A binder for this site must cover a broad nonpolar surface spread over helices and a strand, while finding partners for the backbone groups and charged side chains that it takes out of water. The target is an NAD(P)H-dependent oxidoreductase from Actinomycetes, and the binder is a 73-residue miniprotein with a helix and three strands at the interface. None of these binders has been made or tested, so every structure and effect on binding is a prediction.

Target sequence: MASAGTPMYNFGVPAALKSWIDVLITDPRFDPRHTPVGRPLAGVPLGLVVACGGGYGPGTPRAGWDHATPYLQRIFADLFGADVTLIAAELTAADTDPAMAALRPQAERSRAAALALAEATGTGHATRVPV

Starting binder: NKFKKQQKKQIKEDKKLLKEFLKILAKKGVPVEFEDDDDDDGFGFHVKKSGNVLTIDFSNGFQTIKIFIYLRQ

This is the structural model for those sequences.
Amino acid sequence: MASAGTPMYNFGVPAALKSWIDVLITDPRFDPRHTPVGRPLAGVPLGLVVACGGGYGPGTPRAGWDHATPYLQRIFADLFGADVTLIAAELTAADTDPAMAALRPQAERSRAAALALAEATGTGHATRVPV
Amino acid sequence: NKFKKQQKKQIKEDKKLLKEFLKILAKKGVPVEFEDDDDDDGFGFHVKKSGNVLTIDFSNGFQTIKIFIYLRQ
């Protein structure tokens, strides 16, 4: 469904993904009626791995513009109860976009933190993922 | 146009970075799926279930996102 006044860029999740979530709820492990208090993914590890050219975190020009990551966390963490780990590398365009050259130190810190978190997450998830 | 071309280039670079993160997870023994996806527009989404691992991936032109859900009892 088209939204008047929406910027050229899509800052959210695809409409088809939202529809797919409705289908997901029909799986017994995701159906709230099989877990009447909610949280069908309670205790389930979930990795949310993101790369973006710009930045949406505090101290970036578009702080708060990301609507995709908060929506996914709302659905999977808050509604479904999963243990969501966000691994995000932001400002990935800083090395190629001259307008972002001043942000290169921040981009490198973001990449380094994401790589460190991926290693820690891999260790944690390996002990929780059934064999 | 130039905006769409820049978005496609950024998406491909971001997919390479995400593949690097996936290799780290795989080395730690986390079941991940490596996709050889040559889709040049990058704006759709994909859902795949392999065993008890559910994978969702998409790009919205700004971000390239992969979600791994480890469904097990």

Each mutant is compared with the reference, the best design up to that point, which is initially the starting binder. Replacements always refer to the binder.

## Positions 7 and 13

What do Q7F and E13L, both in the helix, do to the ranking? It stays about the same, and the reference is kept. Position 7 has no lasting contact with the target as either residue, and position 13 only grazes target T96. The added nonpolar surface probably finds little to bury itself against.

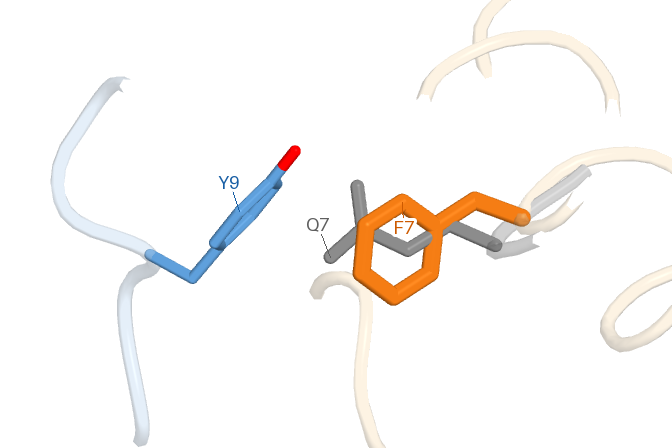
Q7F near target Y9, with the old side chain in gray, the new one in orange and target residues in blue, as in all close-ups. Here and below, any dashes link polar atoms that lie close in one sampled model; some don't hold up in repeat predictions, and the text doesn't count them.

## Positions 17 and 47

How does the binder fare with L17F in the helix and V47L in the first strand? This mutant ranks worse. The ring at 17 keeps leucine's contact with target R111 and adds A89, A114 and L115, while position 47 stays against target W20. Elsewhere, binder L18 and F58 lose contacts and F62 gains one. Extra bulk may shift the fit, though either replacement could be responsible.

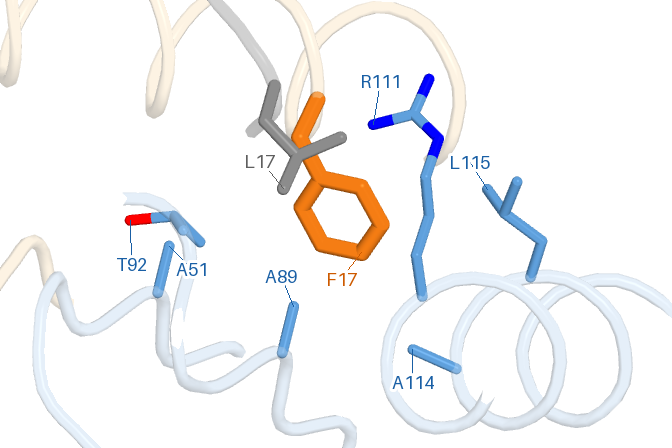
L17F among target A89, R111, A114 and L115.

## Positions 14 and 47

What follows from D14T in the helix together with V47P? Binding is predicted to be greatly impaired, and no reliable pose emerges. In the reference, binder D14 touches target A51 and hydrogen-bonds to T92, and binder V47 meets target W20. Threonine may not reproduce that hydrogen bond, and proline, lacking a backbone NH, may disrupt the first strand.

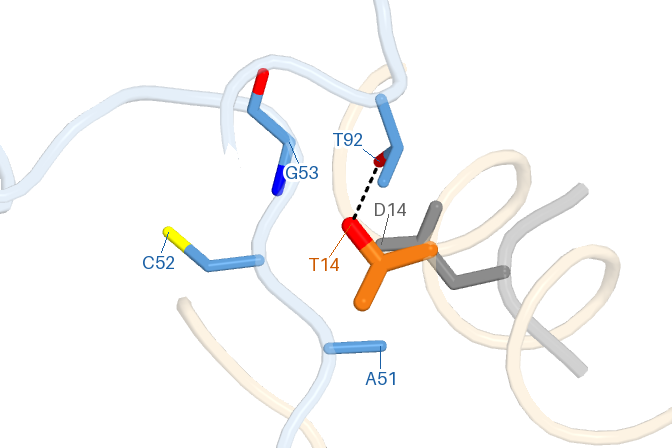
D14T beside target A51, G53 and T92.

## Positions 21 and 63

Where does F21W in the helix, with Q63E in the third strand, leave the design? It ranks worse, and its placement on the target is uncertain. Binder F21 had rested among target V49, I87, A89, A114 and L115, where tryptophan may be too large. Binder Q63 had hydrogen-bonded to target D66, which a negative glutamate could repel.

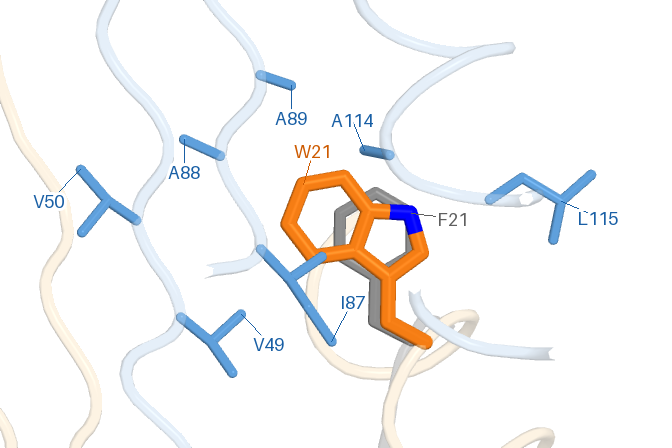
F21W among target V49, I87, A89, A114 and L115.

## Positions 30 and 60

Do V30F in a loop and N60D in the second strand change the prediction? Not appreciably, so neither is kept. Valine at 30 touches target G122, H125 and A126, whereas phenylalanine touches only H125. Aspartate at 60 loses asparagine's hydrogen bond to the backbone of target G12. New hydrogen bonds from binder Q10 to target T92 and T96 may offset these losses.

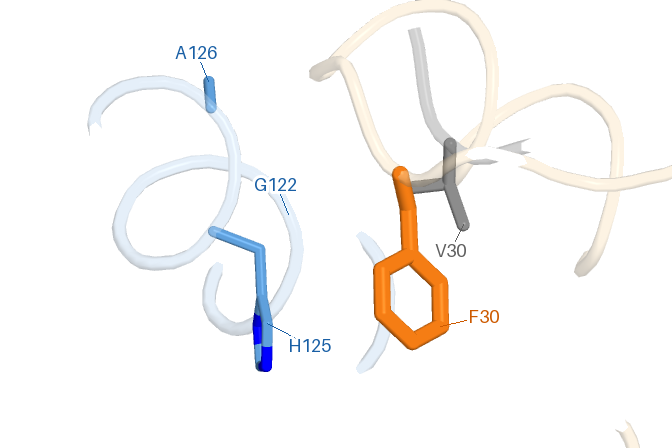
V30F beside target G122, H125 and A126.

## Positions 63 and 68

What happens with Q63L and F68L, both in the third strand? The mutant ranks better and becomes the reference. Position 63 gives up target V50, C52, Y56 and the hydrogen bond to D66, and instead lies against P14, a nonpolar partner suited to leucine. Position 68 loses its contact with target V49 but keeps its backbone hydrogen bond to G47. Binder Q10 gains hydrogen bonds and binder L25 reaches target A118, so the benefit may come from a small resettling of the whole interface.

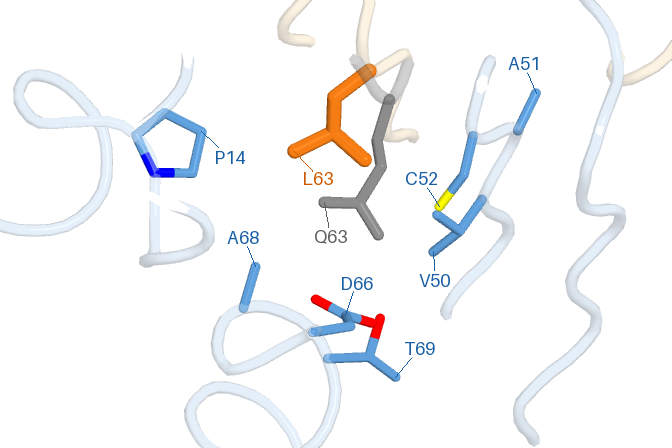
Q63L near target P14, V50, C52 and D66.

## Positions 25 and 66

How do L25R in the helix and K66P in the third strand affect the design? It ranks far worse, with no dependable pose. Binder L25 had nestled against target I87, A118 and T121, a setting that offers little to a charged arginine. Binder K66 had paired its backbone with target V49, and proline cannot donate a backbone hydrogen bond. Either could explain the result.

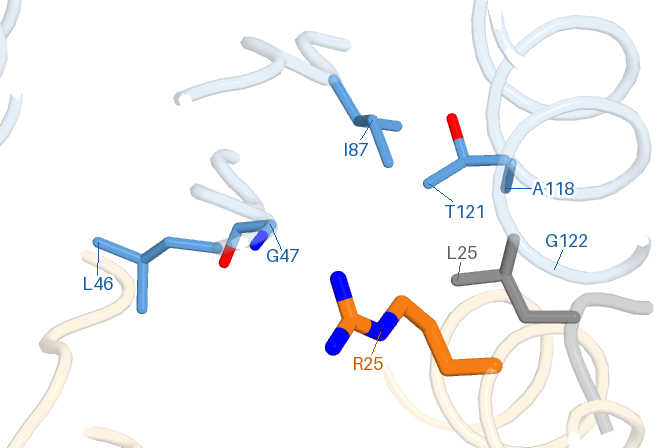
L25R near target I87, A118 and T121.

## Positions 45 and 67

What comes of F45K in the first strand and I67F in the third? They are predicted to impair binding severely, and the complex cannot be modelled with confidence. Binder F45 had covered target A16, L17 and W20, and binder I67 had sat among target L17, L46, L48 and F76. Lysine would bring charge into this greasy region, and phenylalanine might crowd it.

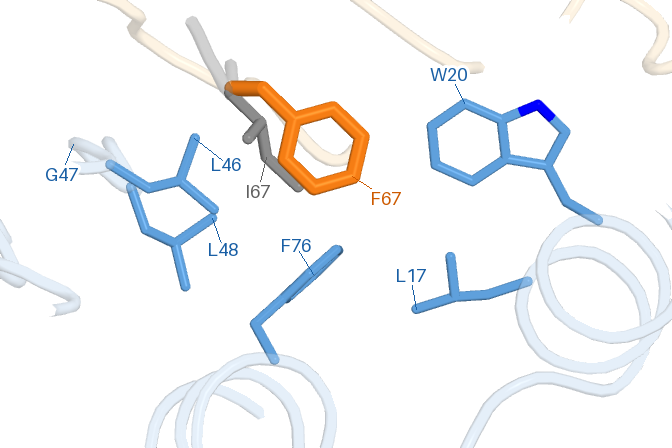
I67F among target L17, L46, L48 and F76.

## Positions 64 and 72

How does T64I in the third strand do alongside R72I in the loop beyond it? The pair ranks far worse and yields no trustworthy pose. In the reference, binder T64 pairs with the backbone of target A51, and binder R72 hydrogen-bonds to the backbone of target G43. Isoleucine cannot make arginine's side-chain hydrogen bonds, but could in principle keep the pairing at 64, so the old contacts explain the result only partly.

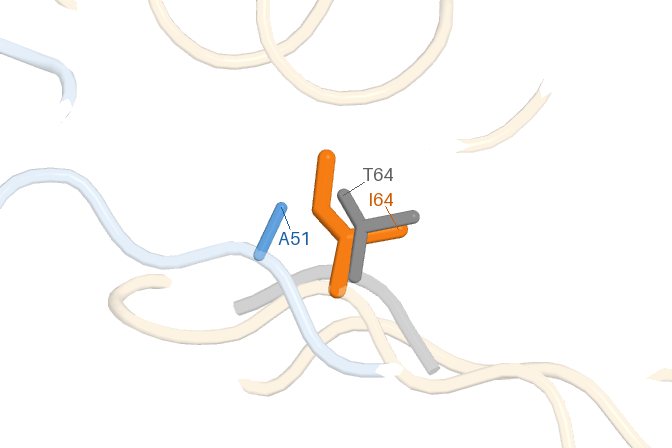
T64I beside target A51.

## Positions 45 and 68

What is the effect of F45M and L68H, in the first and third strands? This mutant is predicted to impair binding. Methionine still meets target A16, L17 and W20, and histidine retains the backbone bond to target G47. Those contacts do not explain the decline; a flexible chain may cover the patch less well than a ring, or position 68 may disfavor polar residues.

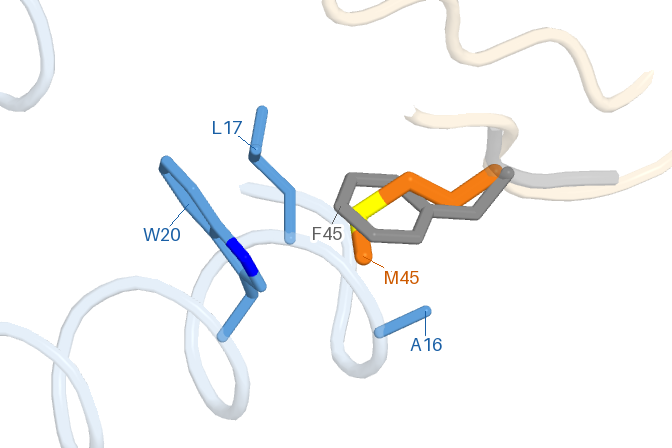
F45M against target A16, L17 and W20.

## Positions 63 and 64

How do the neighboring replacements L63K and T64I compare with the reference? They rank worse. Lysine leaves target P14 for V50, C52 and Y56 and forms a salt bridge with D66, while position 64 stays paired with target A51. However, binder F62 loses its backbone bond to target G53. The salt bridge may not repay that loss and the cost of taking charges out of water.

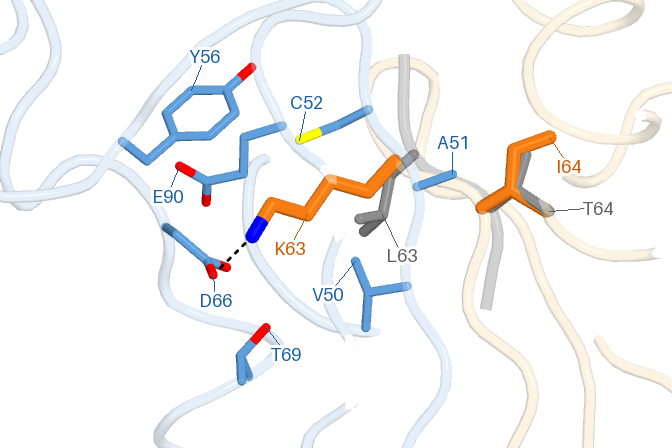
L63K and T64I near target V50, A51, C52, Y56 and D66.

## Positions 18 and 21

What do L18V and F21I, a helical turn apart, do together? They are predicted to improve binding greatly, and this mutant becomes the reference. Position 18 keeps target V49 but releases A51. Position 21 keeps target V49 and I87 but releases A89, A114 and L115, while binder L63 gains target C52. Smaller branched side chains may let the helix sit more comfortably over the target's strands, although the two replacements are not tested separately.

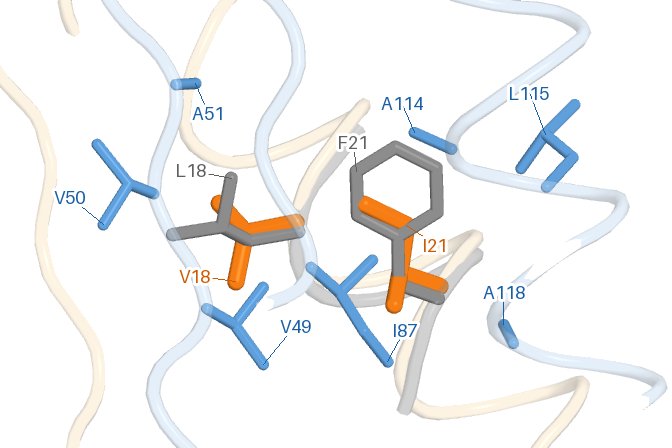
F21I and L18V near target V49, A51, I87, A114 and L115.

## Positions 58 and 68

What happens when the second and third strands carry F58S and L68A? The design ranks worse. Serine at 58 retains target P14 and adds L17, and alanine at 68 remains paired with target G47. With contacts largely preserved, a plausible cause is lost nonpolar bulk, which may also support the binder's own fold.

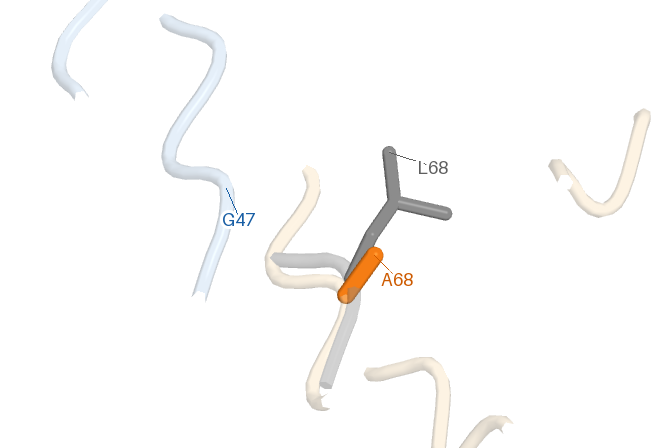
L68A beside target G47.

## Positions 66 and 68

How does the third strand respond to K66I and L68N? The prediction is impaired binding. Both backbone bonds, to target V49 and G47, survive, while binder L63 trades target C52 for Y9. Asparagine is a weak strand former and may contribute, but the contacts give no clear cause.

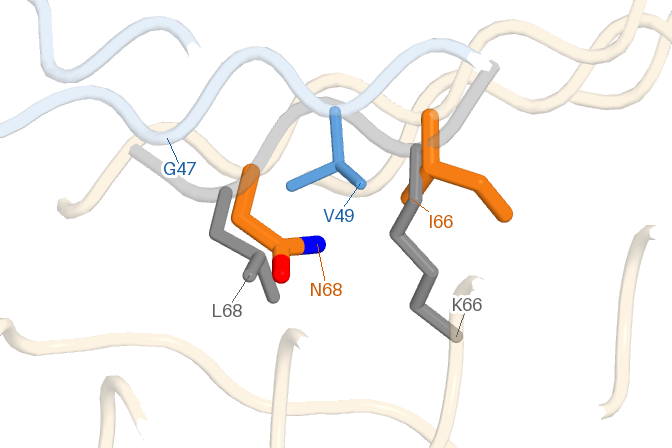
K66I and L68N beside target V49 and G47.

## Positions 21 and 70

What results from I21F in the helix with Y70M in the third strand? This mutant ranks far worse. The restored ring at 21 regains target A89, A114 and L115, while binder I24 loses target L115. Methionine at 70 keeps the pairing with target P45 but loses V129. The result fits a preference for a smaller residue at 21, though removing tyrosine could also matter.

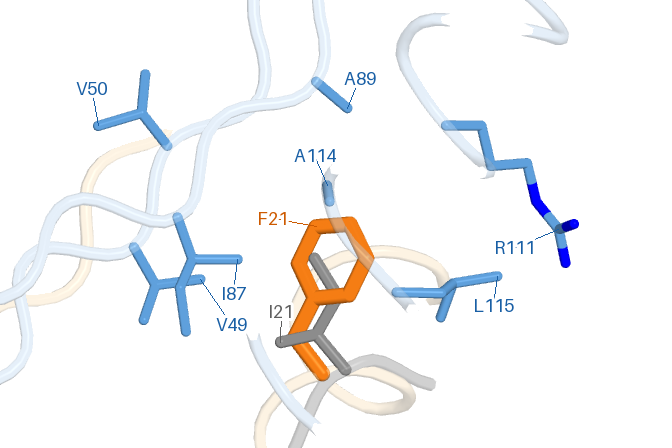
I21F among target V49, I87, A89, A114 and L115.

## Positions 28 and 64

Where does K28S in the helix, combined with T64I, place the design? It ranks far worse than the reference. Lysine's salt bridge to target E119 disappears, and the short serine only brushes target G122 and A126. Position 64 stays paired with target A51, but binder F62 again loses its backbone bond to target G53. Every mutant containing T64I has ranked lower, so serine cannot be assigned all the blame.

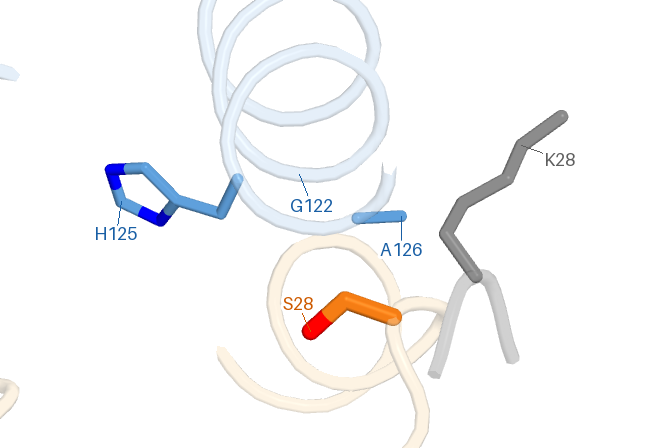
K28S near target G122, H125 and A126, with the old binder superimposed on the new pose.

## Positions 56 and 63

What do I56A in the second strand and L63P in the third bring? A large impairment of binding is predicted. Alanine still touches target W20, with less surface to offer. Proline keeps target C52 and trades P14 for V50, and neighboring binder F62 loses its bond to target G53. Proline may distort the start of the strand, while alanine may leave a gap.

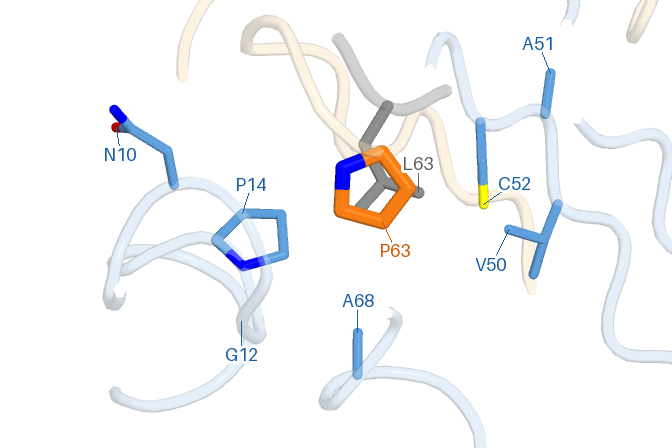
L63P near target P14, V50 and C52.

## Positions 28 and 61

How do K28H in the helix and G61P in a loop fare? The mutant ranks better and becomes the reference. Histidine stays against target G122 and hydrogen-bonds to E119, while binder K27 takes over the salt bridge to that glutamate. Position 61 has no persistent target contact before or after, so proline could help by stiffening the loop. Their separate contributions are unknown.

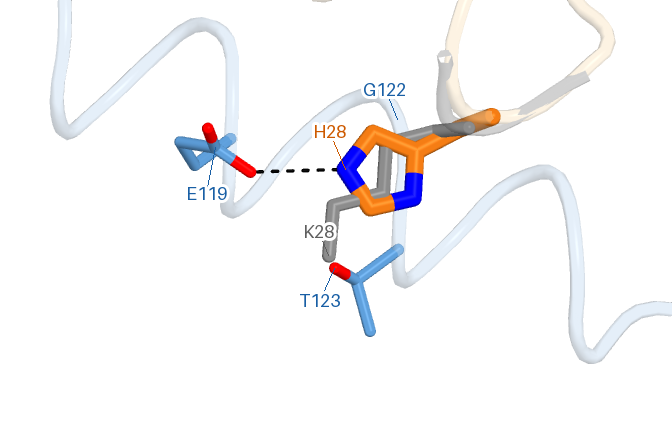
K28H beside target E119, G122 and T123.

## Positions 14 and 58

What is predicted for D14S in the helix and F58M in the second strand? The pair ranks worse. Serine keeps the hydrogen bond to target T92 but loses A51, and methionine leaves target P14, only skimming L72. Binder Q6 and Q10 also lose hydrogen bonds around target T92 and T96, suggesting that this end of the helix has loosened.

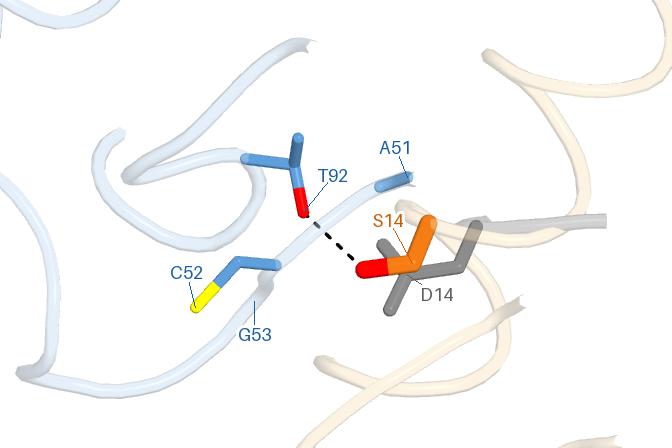
D14S beside target A51, G53 and T92.

## What the predictions favor

The best design carries L18V, F21I, K28H, G61P, Q63L and F68L. It ranks far better than the starting binder, and its interface is predicted with confidence.

Final binder: NKFKKQQKKQIKEDKKLVKEILKILAKHGVPVEFEDDDDDDGFGFHVKKSGNVLTIDFSNPFLTIKILIYLRQ

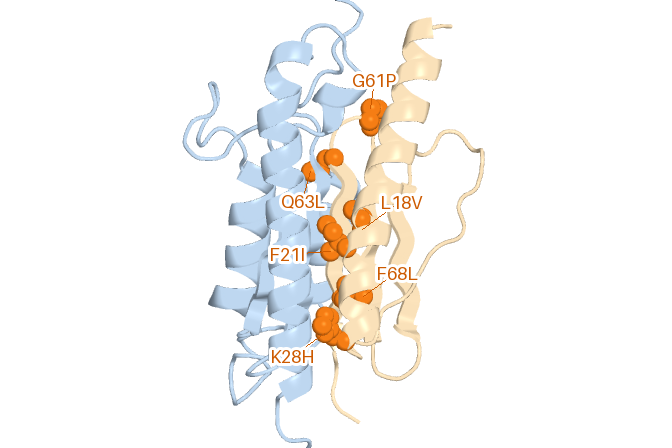
The final complex, with the target in pale blue, the binder in pale orange and side chains that differ from the start as orange spheres.

The predictions favor a binder strand that extends the target's sheet, with binder positions 62, 64, 66, 68 and 70 pairing with target G53, A51, V49, G47 and P45. Around it they favor nonpolar side chains: binder F45, V47 and I56 at target W20, binder F58, L63 and I65 at target P14, and binder I67 and I69 near target L46. Threonine at 64, leucine at 68 and tyrosine at 70 look worth keeping.

On the helix, they favor compact branched residues at 18 and 21 over target V49, and aliphatic residues at 24 and 25 near target A118. Polar partners flank these: binder Q6, Q10 and D14 for target T92 and T96, binder E20 for target R111, and binder K27 and H28 for target E119.

Because replacements came in pairs, the warnings are inferences. The predictions disfavor proline within strands, charge in the greasy patches, large rings at 17, 21 or 67, and very small residues at 56, 58 or 68. A close fit that preserves the backbone pairing appears to matter more than touching additional target residues.